Editing a minibinder against a bacterial YdhG-like protein

A tryptophan sits on a loop of our target, a bacterial YdhG-like domain-containing protein, offering a broad aromatic surface for a binder to lean on. We begin with a helical minibinder of 85 residues.

Target sequence: MWICPRCGREFKRTDQGHYCGKAPKTVLEYIDTQPIETHSHLKEMMNAIKNSVPCANECILWSMPYYEKEGKSISFSACKKHISFYVGVETIEKFALELKGFVTKKNAIYLPYDKALPTELIENIVKWCLS

Starting binder: GFDINELLSNAYTPRSLIRIVDFFKDNGLAEEFPRQVEMMDGLLEDLIEEIEEDPDSKRNDPEYIREKAKEFVEFLNEAIEELRQ

Predicted starting complex, target first:
């Protein structure tokens, strides 16, 4: 039996994954709630988006980092083994060739924590989505 | 009419989130809020895959699922109110 020192909930396994506490209010708070080993990738993701379109509105939607500008939006979430980068169906089609080496879904790109982030590709995608 | 807050009844499993997103689509909200419906679909796909690979995932915590359901239903309520104007 393990009691999470952050939220006080009981679990069967030490460090068992769970919804811990209340929804974060900022992207930095969101990152702080994730496992420490993911923080470098998540911060790099946040910074890549911010550097690409500094004027985009950064907030939290559905407990995930969300970025919007002029009716266009992107978001990402921290999954267990990867970041999911939600970019929309049209973006996956637009960047199909550049994305050949990645796992993609209908509207998302998987960015695994055990590989370096493709920062230039991410920046190009963000600029295209939000510009 | 149907009370969309009834979608929160027993909303502790991934299938309940699917029902909420399906309700969104069946009521024409995918055409009005395509970005948000796509995000919901992507989030659900990720949740289902992660739970299938790891039952101890935070995405399988009933509290996580319930909170997502509340957030989706809140957005749905706001979207319907906006469309009635």
């Amino acid at each position: 039996m393990w009691i999470c020192p952050r939220c006080g909930r009981e679990f069967k396994r030490t460090d068992q994954g769970h919804y811990c506490g209340k929804a974060p209010k900022t992207v930095l708070e969101y990152i702080d709630t994730q496992p420490i080993e993911t923080h470098s990738h998540l911060k790099e993701m946040m910074n890549a988006i911010k550097n690409s379109v500094p004027c985009a509105n950064e907030c939290i939607l559905w407990s995930m980092p969300y970025y919007e500008k002029e009716g266009k939006s992107i978001s990402f979430s921290a999954c267990k083994k990867h970041i999911s980068f939600y970019v929309g169906v049209e973006t996956i089609e637009k960047f199909a060739l550049e994305l050949k080496g990645f796992v993609t879904k209908k509207n998302a790109i998987y960015l695994p924590y055990d590989k370096a982030l493709p920062t230039e590709l991410i920046e190009n995608i963000v600029k295209w989505c939000l510009s | 009419g149907f009370d969309i807050n009834e979608l929160l009844s027993n909303a502790y499993t991934p299938r309940s989130l699917i029902r909420i997103v399906d309700f969104f689509k069946d009521n024409g909200l995918a055409e009005e809020f395509p970005r948000q419906v796509e995000m919901m679909d992507g989030l659900l796909e990720d949740l289902i895959e992660e739970i299938e690979e790891d039952p101890d995932s935070k995405r399988n915590d009933p509290e996580y699922i319930r909170e997502k359901a509340k957030e989706f239903v809140e957005f749905l309520n706001e979207a319907i109110e906006e469309l009635r104007q």

Every structure and every change in binding described here is computed, and none is measured.

That tryptophan is target W62. At the start it is surrounded by binder Q36, M39 and M40 from helix 3, and E71, F72 and F75 from helix 4. Further along helix 3, binder D46 hydrogen bonds to target S84, Y86 and Y110, while the loop between these helices forms salt bridges with target R9, R13 and K80. All edits are to the binder. Each mutant is made from, and compared with, the best design so far, which we call the incumbent.

1. What happens with R35E/E50D, which reverses one charge and shortens an acid on helix 3? Prediction: The mutant underperforms the starting design in silico. Binder R35 lies against target K72, whereas E35 hydrogen bonds to the side chain and backbone of target S73. Binder E50 bonds to the backbone of target K80, which the shorter D50 only grazes. The new bonds apparently do not repay the losses, though either edit could be responsible.

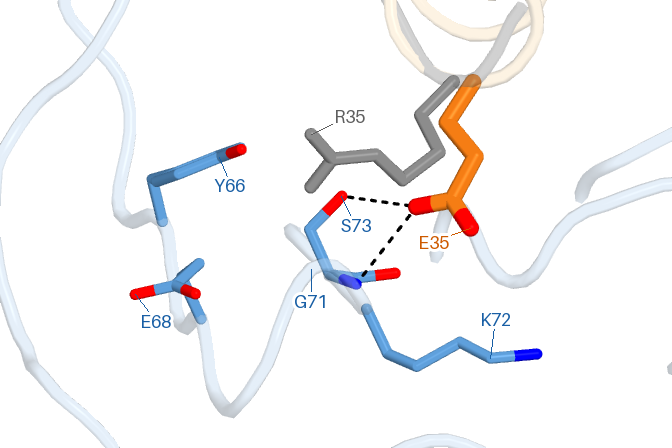
R35E near target K72 and S73, with the old side chain in gray, the new one in orange and target residues in blue. Each close-up shows one of several predicted models, with close polar atoms joined by dashes; the text goes by what most predictions agree on, which may be fewer bonds.

2. What does adding a hydroxyl on helix 4, through F75Y, do? Prediction: It underperforms, and the starting design stays. Both rings rest against target W62. A hydroxyl can be costly to shield from water when it finds no partner, but the contacts show no change that explains this result.

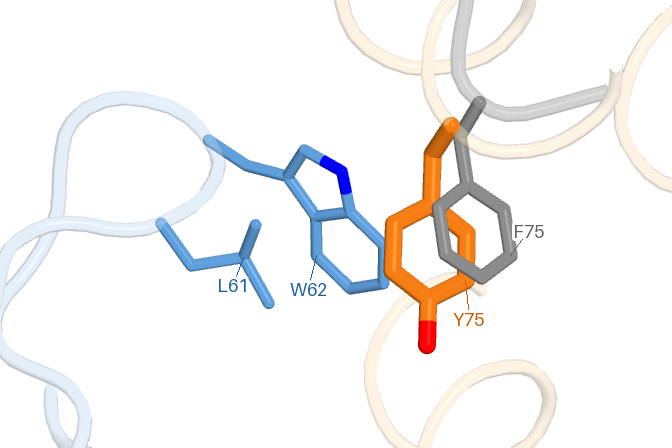
F75Y beside target L61 and W62.

3. Does shortening a helix 3 acid with E53D matter? Prediction: The mutant runs about level with the incumbent and is not kept. Binder E53 has no lasting contact with the target, and D53 merely brushes target K81. With the charge preserved at the edge of the site, little seems to be at stake.

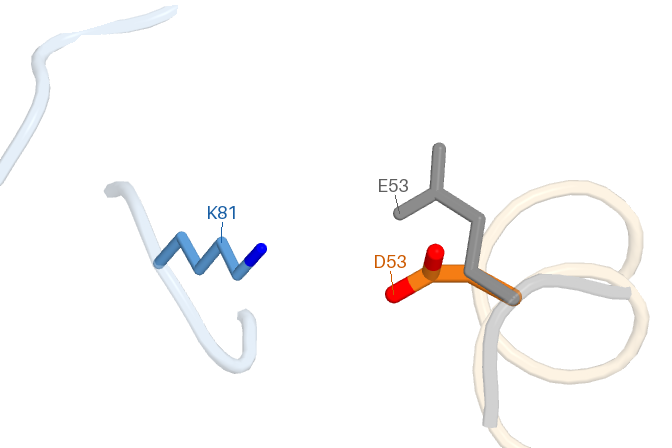
E53D near target K81.

4. Suppose K58W/R59D replaces neighboring positive charges in the binder's loop? Prediction: This pair underperforms and is dropped. Binder K58 rests on target H18 and hydrogen bonds to target Q34; W58 covers target G17 and H18 but lacks that bond. Binder R59 skims target S77, A78 and C79, while D59 holds no regular contact. Elsewhere, binder E71 gains bonds to the target backbone and E45 stops packing against target K105. The lost Q34 bond or the more negative loop may be the cost, but we cannot separate the edits.

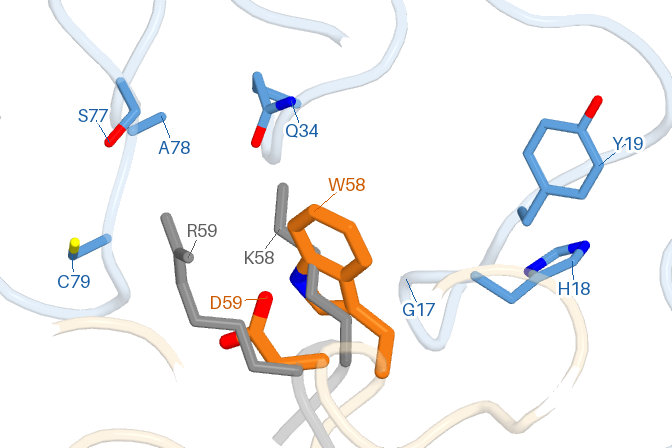
K58W/R59D among target G17, H18, Q34, S77, A78 and C79.

5. How does helix 4 take E67R/K68V? Prediction: The mutant outperforms the starting design in silico and becomes the incumbent, carrying both edits forward. Binder E67 touches target Y19, and the longer R67 reaches target A23 as well. V68 gives up the lysine's hydrogen bond to the backbone of target W62. Binder E71 picks up a bond to that backbone, while losing one to the side chain of target S63, and binder K58 gains contact with target Y19 and a bond to the backbone of target T33. Wider packing and rearranged bonds plausibly help, but the credit belongs to the pair.

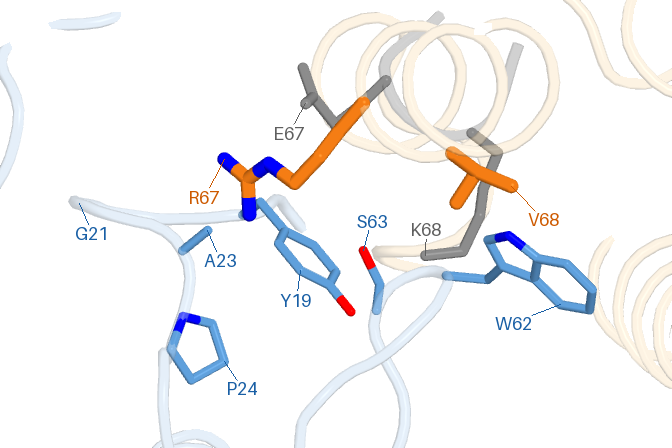
E67R/K68V with target Y19, A23, W62 and S63.

6. What about S9A/D22E, on helices 1 and 2? Prediction: Modelled binding is essentially unchanged, so the incumbent stands. Neither position engages the target before or after, and these mild substitutions presumably leave the binding face as it is.

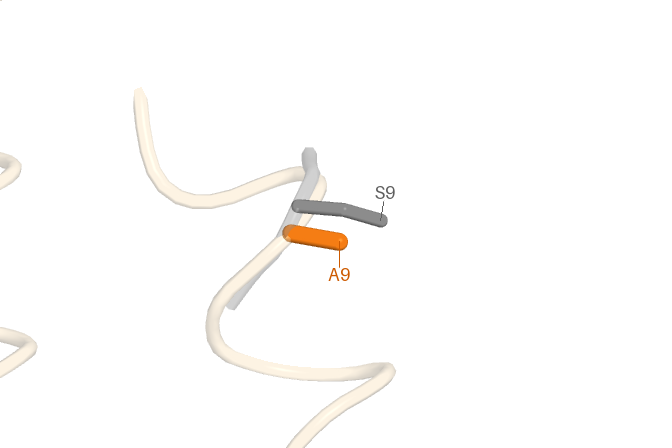
S9A, with no target residue close enough to draw.

7. How does F75Y fare in the combination I18V/F75Y? Prediction: The mutant roughly matches the incumbent, and neither edit is retained. Binder position 18, on helix 2, stays out of the interface. Y75 adds target L61 to its contact with W62, and binder E63 gains a salt bridge to target R9. Meanwhile binder E50 and R59 lose their hydrogen bonds to the target, so gains and losses may cancel.

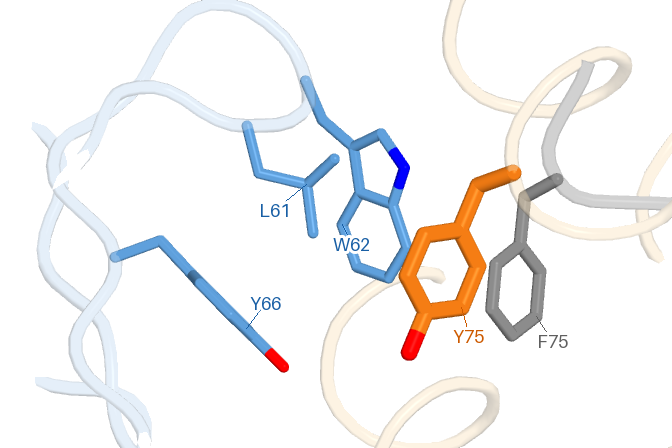
F75Y near target L61, W62 and Y66.

8. What follows from G42S/E71L, adding a hydroxyl to helix 3 and a hydrophobic side chain to helix 4? Prediction: The mutant underperforms by a wide margin and is discarded. Where glycine hardly meets the target, S42 sits against target Y86 and bonds to N107. L71 still touches target W62, but its side chain cannot make the glutamate's hydrogen bonds to the backbone of target W62 and S63. Binder K58 also loses its hold on target Y19 and T33. The missing E71 bonds are a likely cause, although crowding at position 42 remains possible.

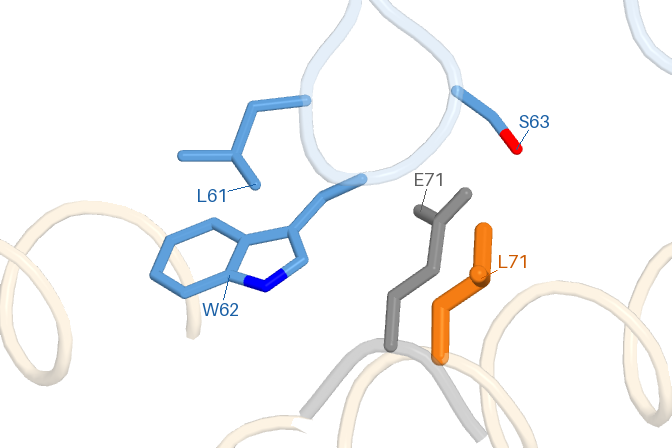
E71L beside target L61, W62 and S63.

9. Do the conservative helix 3 edits L44I/E53D shift anything? Prediction: The result is about even, and the incumbent remains. Neither position has a persistent target contact in either form. Elsewhere, binder R35 and E38 gain packing around target V87, G88 and N107, while binder K58 and R59 lose bonds to target Q34 and S77, perhaps an even trade.

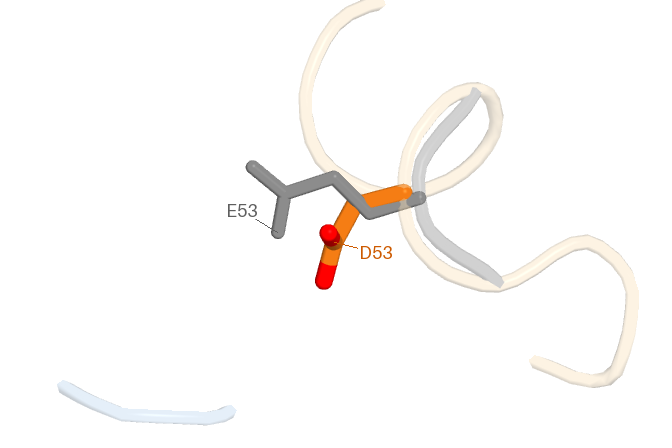
E53D, with no target residue within drawing range.

10. What if R59F puts an aromatic ring in the binder's loop? Prediction: This mutant outperforms the incumbent in silico and takes its place. Binder R59 by now hydrogen bonds to target S77 and the backbone of A78; F59 exchanges those bonds for packing against target C79. Binder E50 also settles against that cysteine, binder D56 meets target Q16, and binder K58 leaves target Y19 and T33 to bond with the A78 backbone. Here a single edit earns the credit. Cysteine is fairly nonpolar, so a ring probably suits this patch better than a charged group that must shed water to enter it.

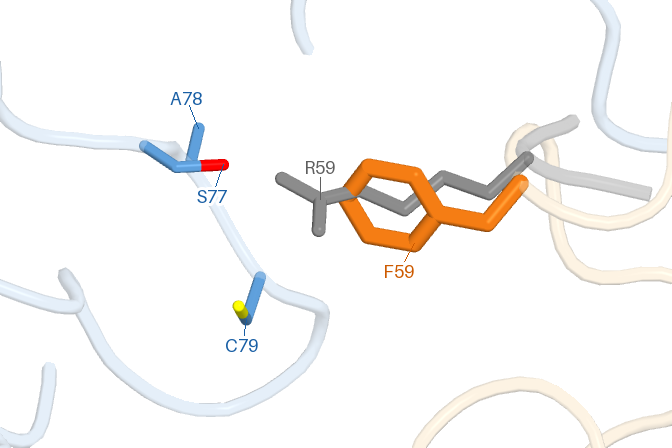
R59F with target S77, A78 and C79.

11. Is trimming a carbon from helix 3 with I51V felt at the interface? Prediction: The mutant performs on a par with the incumbent and is set aside. Neither side chain holds on to the target, and the binder seems to tolerate the smaller one.

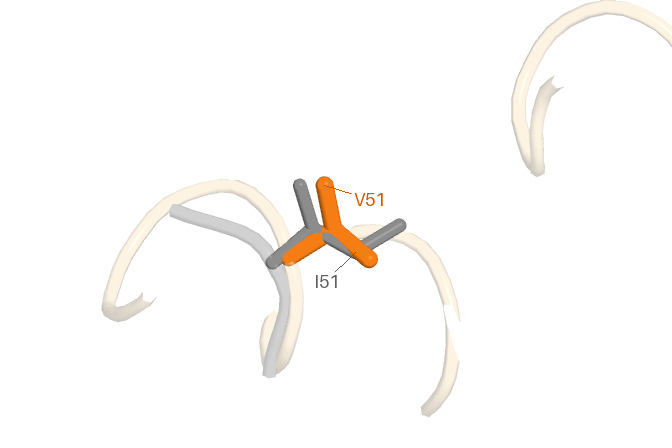
I51V, with no target residue near enough to show.

12. And if that trim comes with a new negative charge on helix 3, as Q36E/I51V? Prediction: Again there is no appreciable change, and neither edit is adopted. Binder E36 lies against target W62 just as Q36 does, suggesting that shape matters more than charge there. Binder E50 shifts its packing from target C79 to K80, and binder R67 slips off target Y19, without evident net cost.

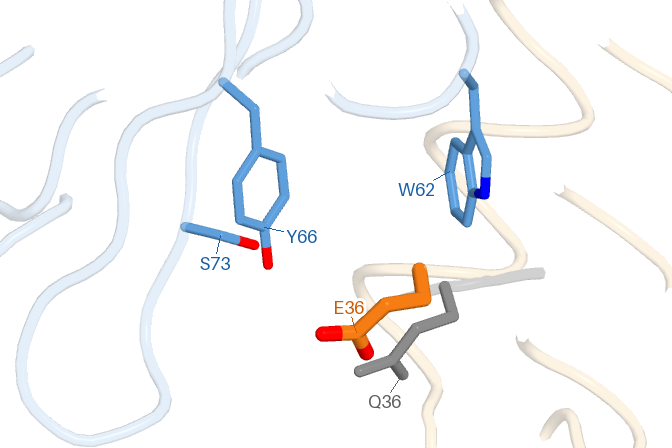
Q36E near target W62, Y66 and S73.

13. What comes of S57R/E71N, a long basic side chain in the loop and a short amide on helix 4? Prediction: The mutant underperforms heavily, leaving the incumbent in place. Binder S57 only grazes target G17, whereas R57 lies against target K80, bringing like charges together. N71 keeps contact with target W62 but lacks the bonds to the W62 and S63 backbone, and binder K58 loses its bond to target A78. Asparagine may be too short to stand in for glutamate, though repulsion at R57 could contribute too.

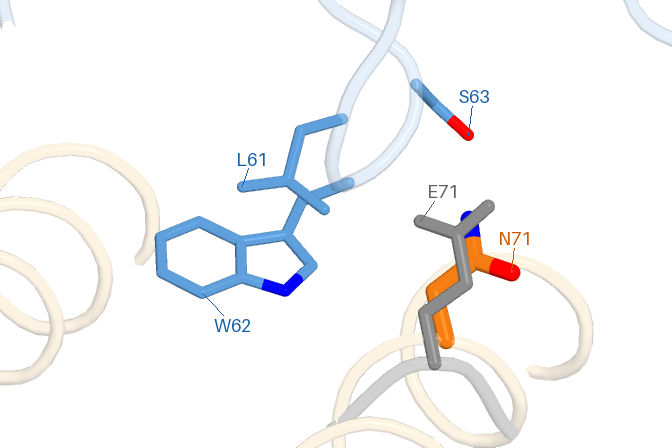
E71N beside target L61, W62 and S63.

14. How does this incumbent respond to D26E/F75Y? Prediction: The two designs come out about equal, so nothing is carried forward. Binder position 26, on helix 2, makes no regular target contact either way. In this incumbent F75 no longer touches the target consistently, and Y75 restores contact with target W62. Regaining a contact need not improve predicted binding.

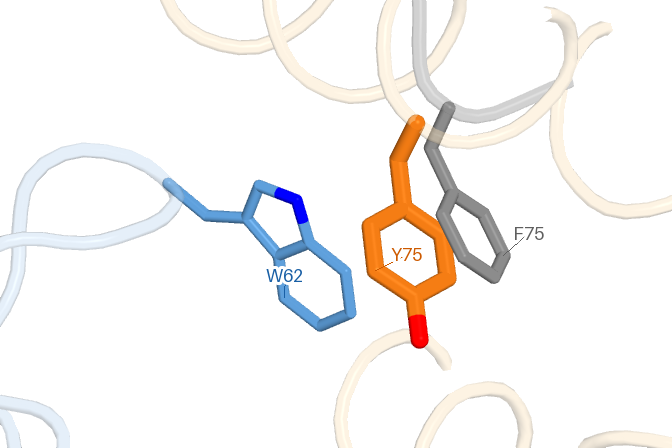
F75Y next to target W62.

15. What does a ring do in place of a helix 3 acid, with E38F? Prediction: It underperforms in silico, and E38 stays. The glutamate fits against target G88, V89 and N107, hydrogen bonding to the V89 backbone while its own backbone bonds to N107. F38 spreads over target Y86, V87, G88 and N107 but makes neither bond. Binder R67 also loses target Y19, though that happens without net penalty in mutant 12. The likelier lesson is that broader packing does not replace these polar links.

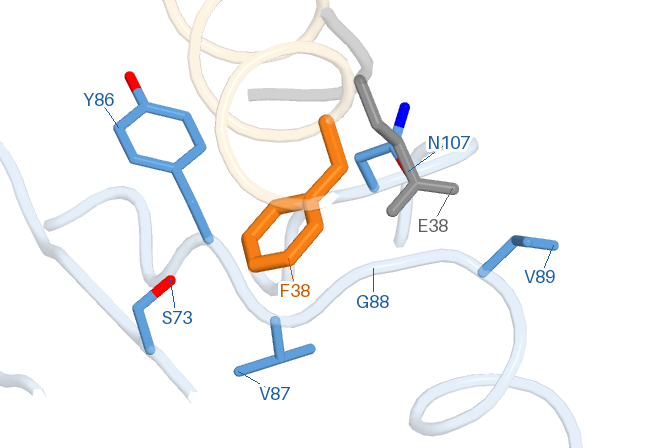
E38F among target Y86, V87, G88, V89 and N107.

16. Does removing a positive charge from helix 2 with R15Q register? Prediction: Computed performance holds steady, and the incumbent is unchanged. Neither residue engages the target. Binder E50 gains packing against target K80, to no apparent effect.

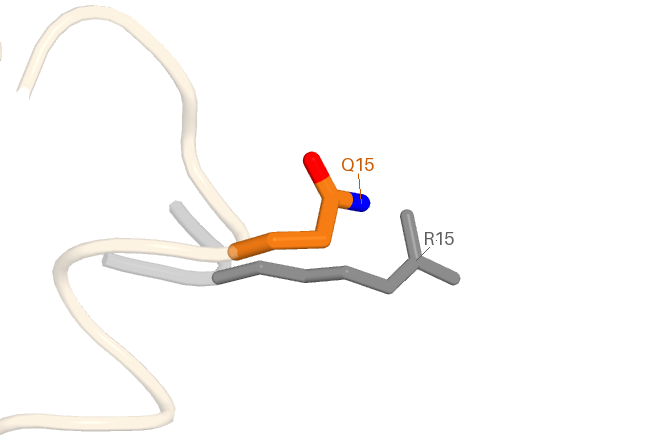
R15Q, with no target residue close enough to appear.

17. Where does D56E/E71K lead, lengthening a loop acid and reversing a charge on helix 4? Prediction: The pair underperforms and is not taken up. Binder D56 forms a salt bridge with target R13 and a backbone-to-backbone bond with target G17; E56 touches target R13 and Q16 but makes neither link. K71 scarcely reaches target W62 and lacks the glutamate's bonds to the target backbone. Either loss could explain the result.

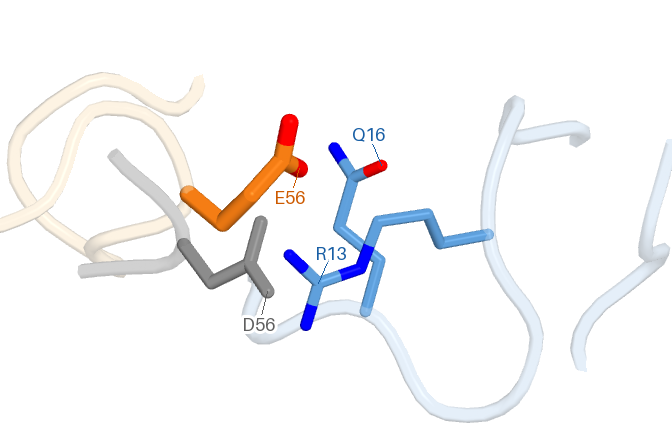
D56E with target R13 and Q16.

18. What of a charge reversal further along helix 4, E78R? Prediction: The mutant is about level with the incumbent, which keeps its place. Neither side chain makes a lasting target contact, which probably explains why the charge matters so little.

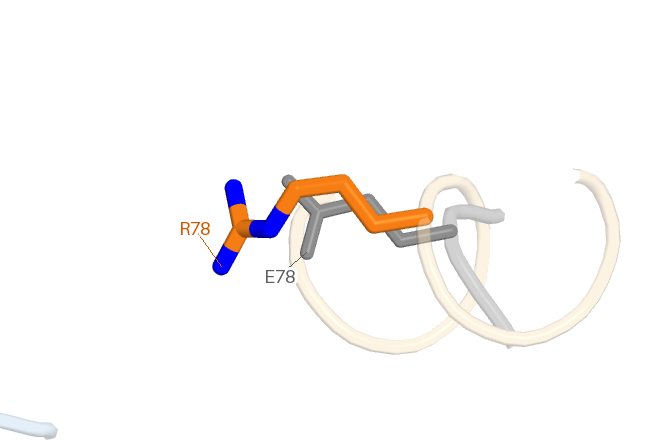
E78R, with no target residue near enough to draw.

The best design overall is R59F/E67R/K68V, which outperforms the starting binder in silico and has a confidently predicted interface.

Final binder: GFDINELLSNAYTPRSLIRIVDFFKDNGLAEEFPRQVEMMDGLLEDLIEEIEEDPDSKFNDPEYIRRVAKEFVEFLNEAIEELRQ

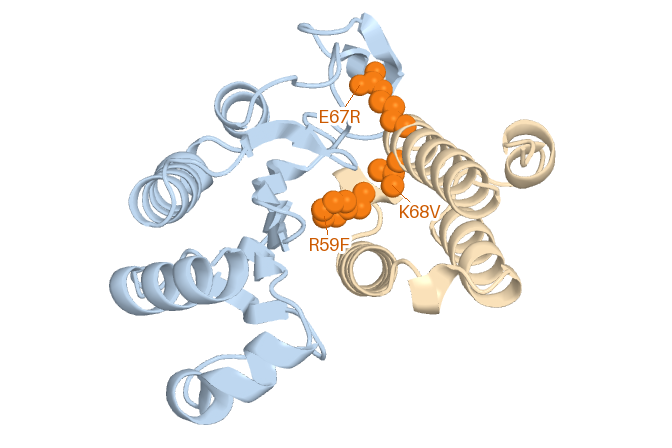
The whole final complex, with the target in pale blue, the binder in pale orange and the side chains of R59F/E67R/K68V as orange spheres.

What, then, does this target want from a binder? Around target W62, the predictions favor close packing together with hydrogen bonds to the target's backbone. Binder Q36, M39, M40 and F72 supply packing, and E71 supplies the bonds. Every mutant replacing E71, whether with leucine, asparagine or lysine, loses those bonds and underperforms. Each carries a second edit, so the case for glutamate is consistent but indirect.

In the binder's loop, the predictions favor phenylalanine at 59 against target C79, the one gain traced to a single edit. They also support keeping the short acid D56 by target R13 and K58 by target Q34, though that evidence comes from paired edits. On helix 4 they favor R67, lying along target Y19, together with V68.

On helix 3, the predictions prefer glutamate to phenylalanine at 38, where it bonds to the backbone of target V89. Binder D46 bonds to target S84, Y86 and Y110, while binder E45 and E49 pair with target K105, and loop residues D54 and D61 with target K80 and R9. These acids appear in both the starting and final interfaces, but no mutant tests them.

Edits away from the interface make little predicted difference, and no mutant with tyrosine at 75 comes out ahead. The predictions favor offering nonpolar surface to target C79, and they argue against giving up the acidic residues that hydrogen bond to the target's backbone, even for a side chain that touches more of it.